# Mutations in a minibinder against an imm11 family protein

The target was an imm11 family protein from Aurantimonadaceae, possibly a single domain of it.

Target sequence: MFEWVSEPNDDFGWHLGRGVRLTPDELPTHARLSTPFKTLPDFVRLPRAWGVTDAFRDKVEELEPGVHQFFPVTLLDPKGVPIEGARYSILNILNVVPAMDTELTRGNWIEPISPSAERIFEFAGGVNFHMVLRREVAGSLHLWRDALRPRSGVFFSDALGDWVKREKLKKLDTYRPIWAD

Starting 68-residue minibinder: MRDAYYLADRKPKLFLSLSDGDYELEVYKVKDEDNGNLYAQIAIYKNGELVYYQLLPFSEFLSLIFRR

The site centered on target strands around Phe156 and Tyr175, whose backbones paired with the binder's first strand. Nearby lay a hydrophobic patch around Ile110 and several arginines. All structures and binding outcomes here were computed, not measured.

Below, mutated residues belong to the binder and their contact partners to the target. Each variant was built on the running best, initially the starting design.

## Valine in place of Ala4 and Leu7, asparagine in place of Tyr6, methionine in place of Asp9

Ala4 had touched Trp179, Tyr6 and Leu7 had packed among aromatics, and Asp9 had formed a salt bridge with Arg145. The variant underperformed badly in silico and was dropped. No reliable pose emerged, perhaps because the central strand had lost hydrophobic bulk.

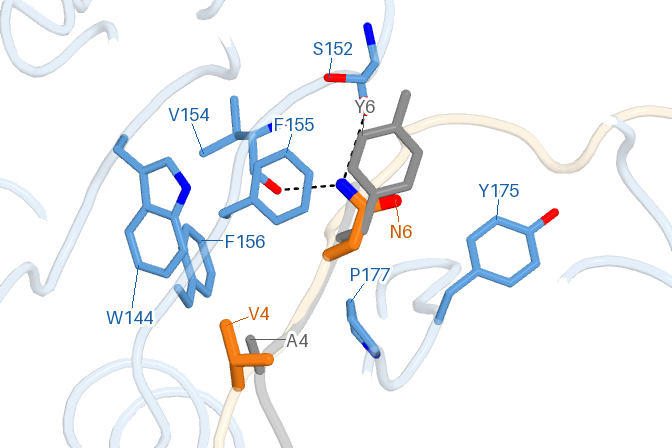
Asparagine in place of Tyr6 and valine in place of Ala4 near Phe155 and Pro177, with old side chains gray, new ones orange and target residues blue. The close-ups each come from a single predicted structure, whose polar contacts are dashed; only those that persist from model to model count as bonds in the text.

## Lysine in place of Asp3, tyrosine in place of Pro57

Asp3 had rested against Arg176 and Ile178, while Pro57 had no lasting contact. In silico the variant matched the running best, which stayed. Lys3 kept the same contacts despite its opposite charge, and Tyr57 reached Ile113 without evident gain.

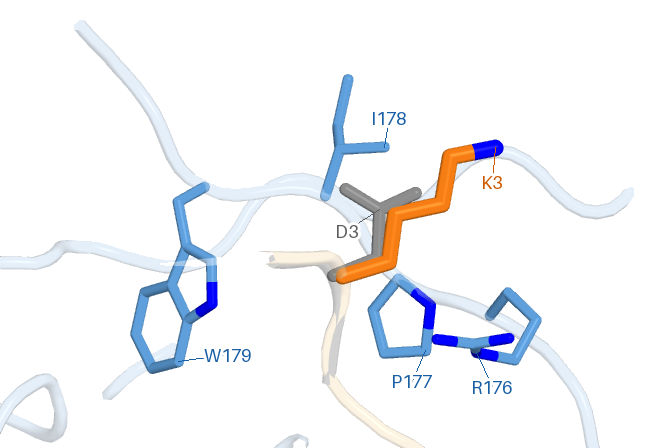
Lysine in place of Asp3 near Arg176 and Ile178.

## Threonine in place of Ala4, alanine in place of Leu7, tryptophan in place of Tyr45

Ala4 had hydrogen-bonded to Pro177, Leu7 had sat among Phe43, Trp50 and Phe156, and Tyr45 had touched Ala124 and Asn128. This combination underperformed in silico and was discarded. Thr4 reached Leu133 and Trp144, and Trp45 reached Arg106. Ala7 lost both phenylalanines, probably leaving its pocket underfilled.

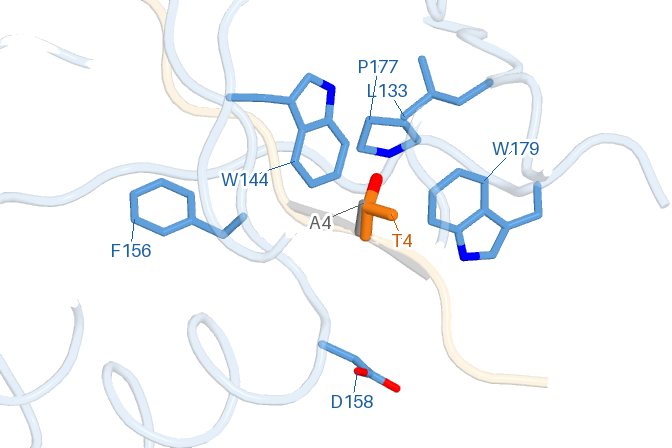
Threonine in place of Ala4 near Leu133, Trp144 and Trp179.

## Methionine in place of Ala4 and Glu33, glutamate in place of Leu50

Ala4 had lain against Trp179, Glu33 had paired with the target's Arg45, and Leu50 had touched Gly107. The running best stayed, as the variant underperformed in silico. Without a dependable pose, the lost salt bridge was only one possible cause.

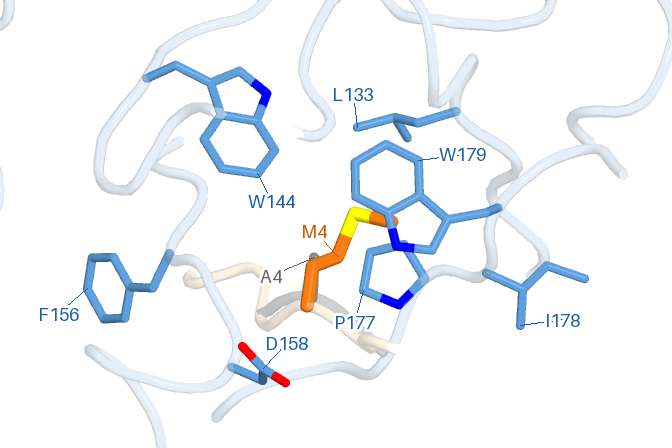
Methionine in place of Ala4 near Trp144 and Trp179.

## Proline in place of Ala4, leucine in place of Tyr6, isoleucine in place of Leu55

Ala4 had bonded to Arg176 and Pro177, Tyr6 had packed on Phe123, Phe155 and Tyr175, and Leu55 had no stable partner. The variant outperformed the starting design in silico and became the running best.

Pro4 added packing on Trp144, and Leu6 reached Phe129 and Met131 while keeping its backbone pairing. Ile55 met Ile110, Glu122 and Phe123. Broader nonpolar contact probably helped, though no mutation could be credited alone.

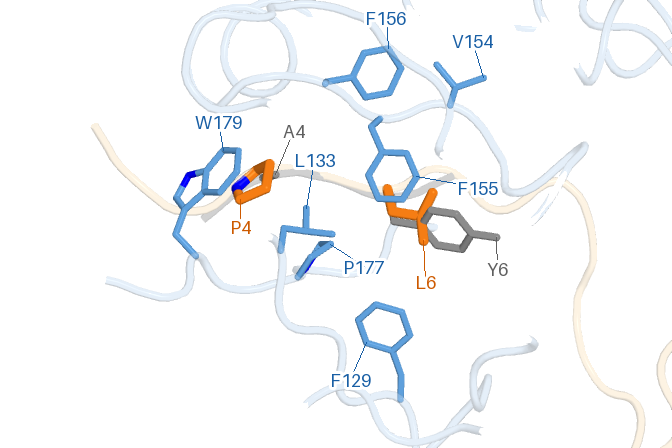
Leucine in place of Tyr6 and proline in place of Ala4 near Phe129, Phe155 and Trp179.

## Aspartate in place of Arg2, methionine in place of Leu6, glycine in place of Ala8, lysine in place of Tyr45

Arg2 had paired with Asp162, Leu6 had filled an aromatic pocket, Ala8 had touched Tyr175, and Tyr45 had hydrogen-bonded to Asn128. Underperforming by a wide margin in silico, the variant was dropped. The binder shifted, with Asp2 bridging to Arg135 and Lys45 to Glu122. Met6 kept most contacts, but Gly8 only grazed the target and may have loosened the strand's end.

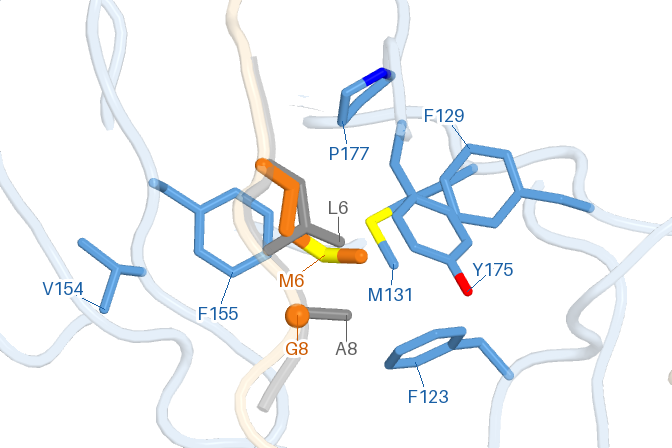
Methionine in place of Leu6 and glycine in place of Ala8 near Phe155 and Tyr175.

## Valine in place of Leu7, isoleucine in place of Pro12, asparagine in place of Gln41, lysine in place of Tyr52

Leu7 had packed on Phe43, Trp50 and Phe156, Pro12 and Gln41 had contacted Gly125, and Tyr52 had no steady partner. The variant underperformed severely in silico and was set aside. In a shifted pose, Val7 lost Phe43 and Trp50, and the other new residues held no contact. Shorter side chains at 7 and 41 may have lacked the reach.

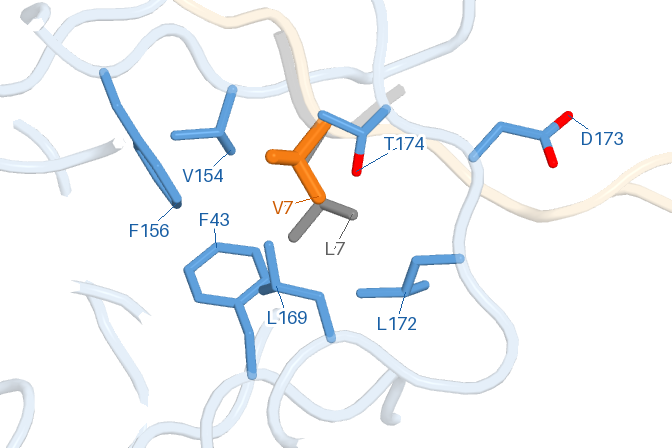
Valine in place of Leu7 near Phe43, Phe156 and Leu172.

## Aspartate in place of Asn35, phenylalanine in place of Tyr39

Asn35 had no lasting partner, and Tyr39 had packed on Ile110. This pair outperformed the running best in silico and was carried forward. Phe39 kept its contact, while Asp35 formed a salt bridge with Arg151 and the binder's Asp34 gained one with Arg45. An acidic loop plausibly suited these arginines.

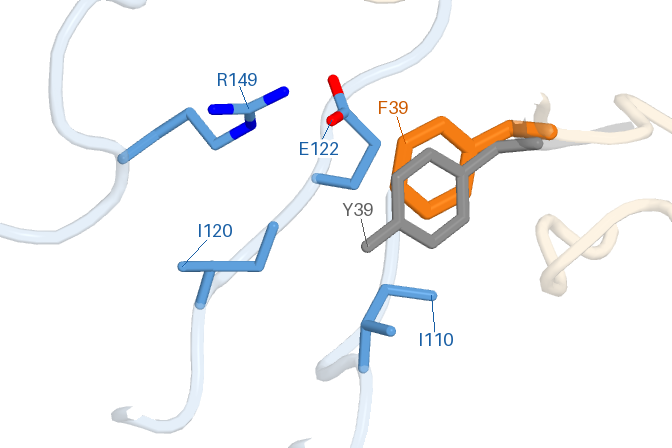
Phenylalanine in place of Tyr39 near Ile110 and Ile120.

## Lysine in place of Arg2, arginine in place of Asp9, isoleucine in place of Pro12, serine in place of Asp35

Arg2, Asp9 and Asp35 had formed salt bridges with Asp162, Arg45 and Arg151 respectively, and Pro12 had touched Gly125. In silico the variant underperformed heavily, so it was discarded. No trustworthy pose was found, leaving the cause unresolved.

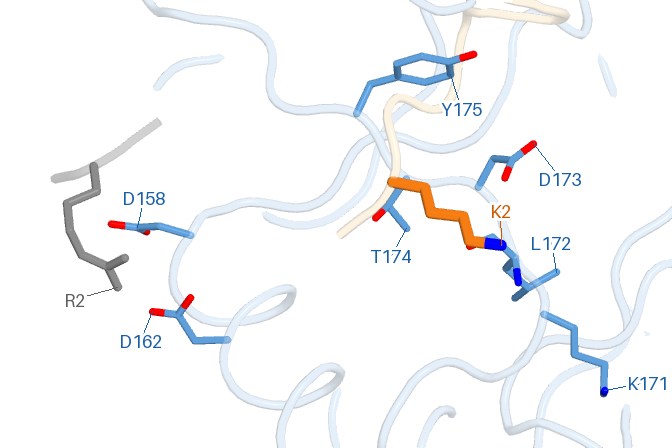
Lysine in place of Arg2 near Asp158 and Asp162, with the variant laid onto the earlier design's pose.

## Lysine in place of Arg2, valine in place of Leu7, isoleucine in place of Pro12

Arg2 had paired with Asp162, Leu7 had reached Trp50, and Pro12 had rested on Gly125. The variant greatly underperformed in silico and was not kept. Lys2 preserved the salt bridge, but the binder shifted, Val7 lost Trp50 and Ile12 lost Gly125. The latter mutations seemed the likelier causes.

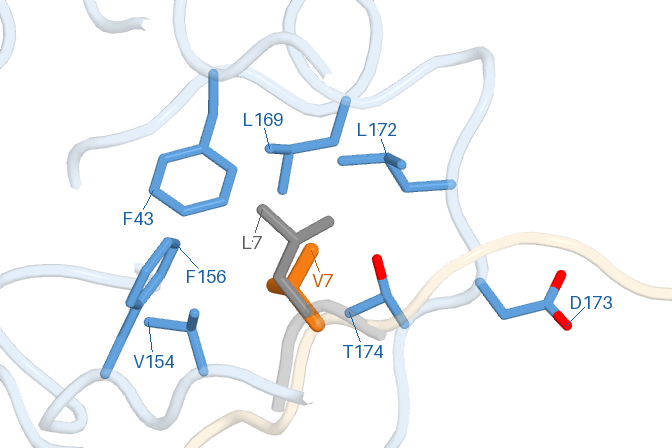
Valine in place of Leu7 near Phe43, Phe156 and Leu169.

## Glutamate in place of Pro4, phenylalanine in place of Arg10, arginine in place of Asp34, isoleucine in place of Phe39

Pro4 had packed on Trp144 and Trp179, Arg10 had paired with Glu122, Asp34 with Arg45, and Phe39 had touched Ile110. The running best remained, since this variant underperformed drastically in silico. It had no credible pose. Placing an acid among tryptophans and an arginine beside arginines could each have hurt.

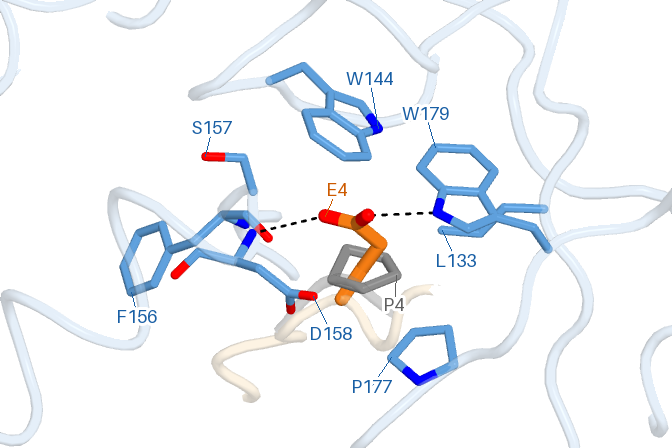
Glutamate in place of Pro4 near Trp144 and Trp179.

## Tyrosine in place of Phe39, phenylalanine in place of Tyr53

Phe39 had touched Ile110, and Tyr53 had lain against Arg106, Ala124 and Asn128. The variant drew level in silico and was not adopted. Both rings kept their partners, suggesting that the hydroxyls mattered little and that Asp35 had driven the earlier gain.

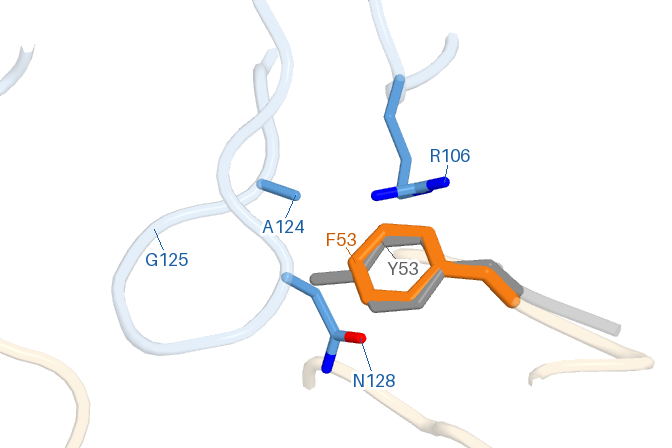
Phenylalanine in place of Tyr53 near Arg106, Ala124 and Asn128.

## Glycine in place of Asn37, glutamate in place of Ile55

Asn37 had grazed Ile113, and Ile55 had packed on Glu122 and Phe123. The pair underperformed sharply in silico and was dropped. Gly37 held no contact, while Glu55 lost the packing and sat near Glu122, where like charges probably repelled.

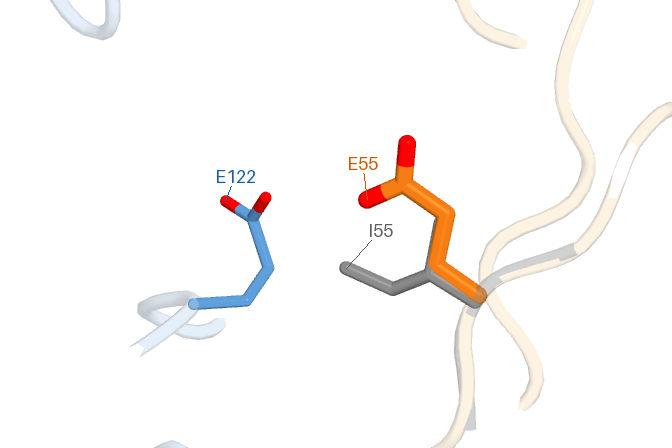
Glutamate in place of Ile55 near Glu122, with the old binder laid onto the new pose.

## Serine in place of Ala8, arginine in place of Tyr45

Ala8 had touched Tyr175, and Tyr45 had hydrogen-bonded to Asn128. In silico this variant underperformed by far, leaving the running best unchanged. Ser8 kept its contact, but the binder's Arg45 paired with Glu122, close to Arg149. The pose shifted, and the binder's Asp32 and Asp34 lost salt bridges. As with lysine earlier, a positive charge at 45 may have pulled the binder out of position.

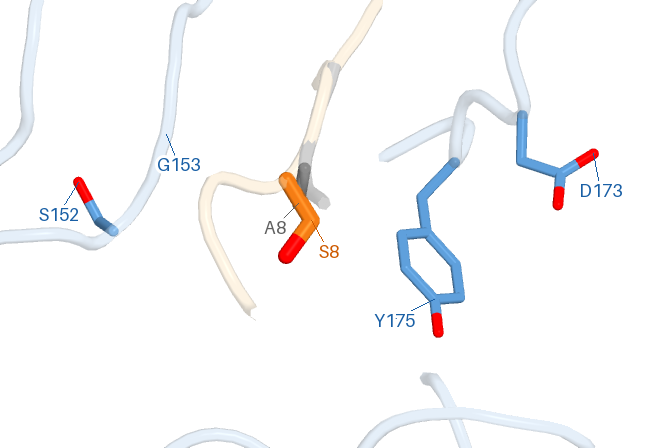
Serine in place of Ala8 near Asp173 and Tyr175.

## Lysine in place of Arg2 and Asp3, arginine in place of Asp9, tyrosine in place of Pro57

Arg2 had paired with Asp162 close to Arg176, Asp3 had touched Ile178, Asp9 had paired with Arg45, and Pro57 had touched Ile110. The variant outperformed the running best in silico and replaced it.

Lys2 lost both the salt bridge and the like-charge contact, Lys3 packed on Arg176, Arg9 only brushed Ser152, and Tyr57 added Ile113. Lys3 and Tyr57 together had been neutral earlier, and the contacts did not clearly explain the gain.

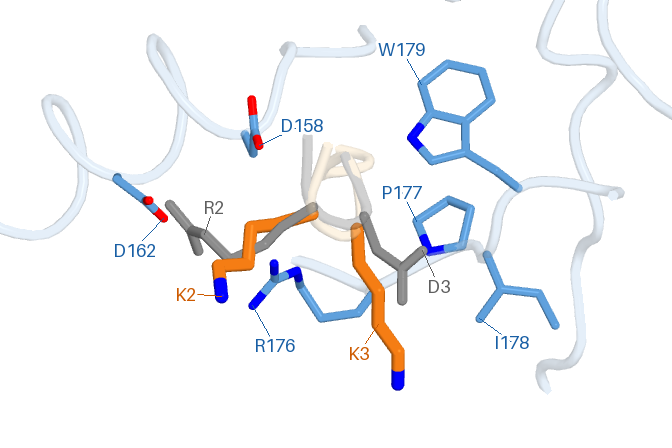
Lysine in place of Asp3 and Arg2 near Asp158, Arg176 and Ile178.

## Alanine in place of Pro4, phenylalanine in place of Leu6 and Tyr53, asparagine in place of Arg9

Pro4 had packed on Trp144, Leu6 had filled its pocket, Arg9 had brushed Ser152, and Tyr53 had touched Asn128. This set underperformed in silico and was not kept. Phe6 and Asn9 gained contacts, but Ala4 lost Trp144, Phe53 lost Asn128, and the binder's Ala8 lost its pairing with Asp173. Undoing Pro4 and Leu6 may have cost more than the new contacts returned.

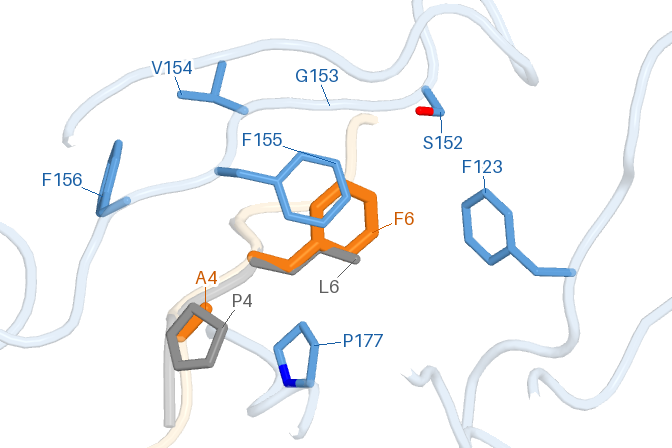
Phenylalanine in place of Leu6 and alanine in place of Pro4 near Phe123, Phe155 and Pro177.

## The overall best design

The best design carried Lys2, Lys3, Pro4, Leu6, Arg9, Asp35, Phe39, Ile55 and Tyr57. It far outperformed the starting design in silico, with a confidently predicted interface.

Final sequence: MKKPYLLARRKPKLFLSLSDGDYELEVYKVKDEDDGNLFAQIAIYKNGELVYYQILYFSEFLSLIFRR

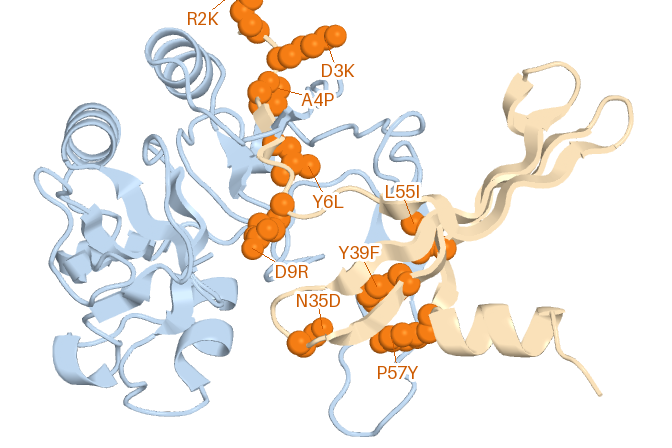
The final complex, with the target pale blue, the binder pale orange and side chains that differ from the start as orange spheres.

## What the target wants from a binder

The predictions favored a strand paired with the target's backbone, anchored by the binder's Tyr5, Leu6 and Leu7, with Pro4 against the target's Trp144 and Trp179. They also favored acids at binder positions 32 to 35, facing the target's arginines, and hydrophobic side chains at 39 and 55, near its Ile110. Either phenylalanine or tyrosine served at 39 and 53, and position 3 tolerated either charge.

Variants fared poorly when they shortened the binder's Leu7, replaced Ala8 or Pro12, or put a positive charge at 45 or an acid at 4 or 55. These mutations always came with others, so each remains a caution rather than an isolated effect.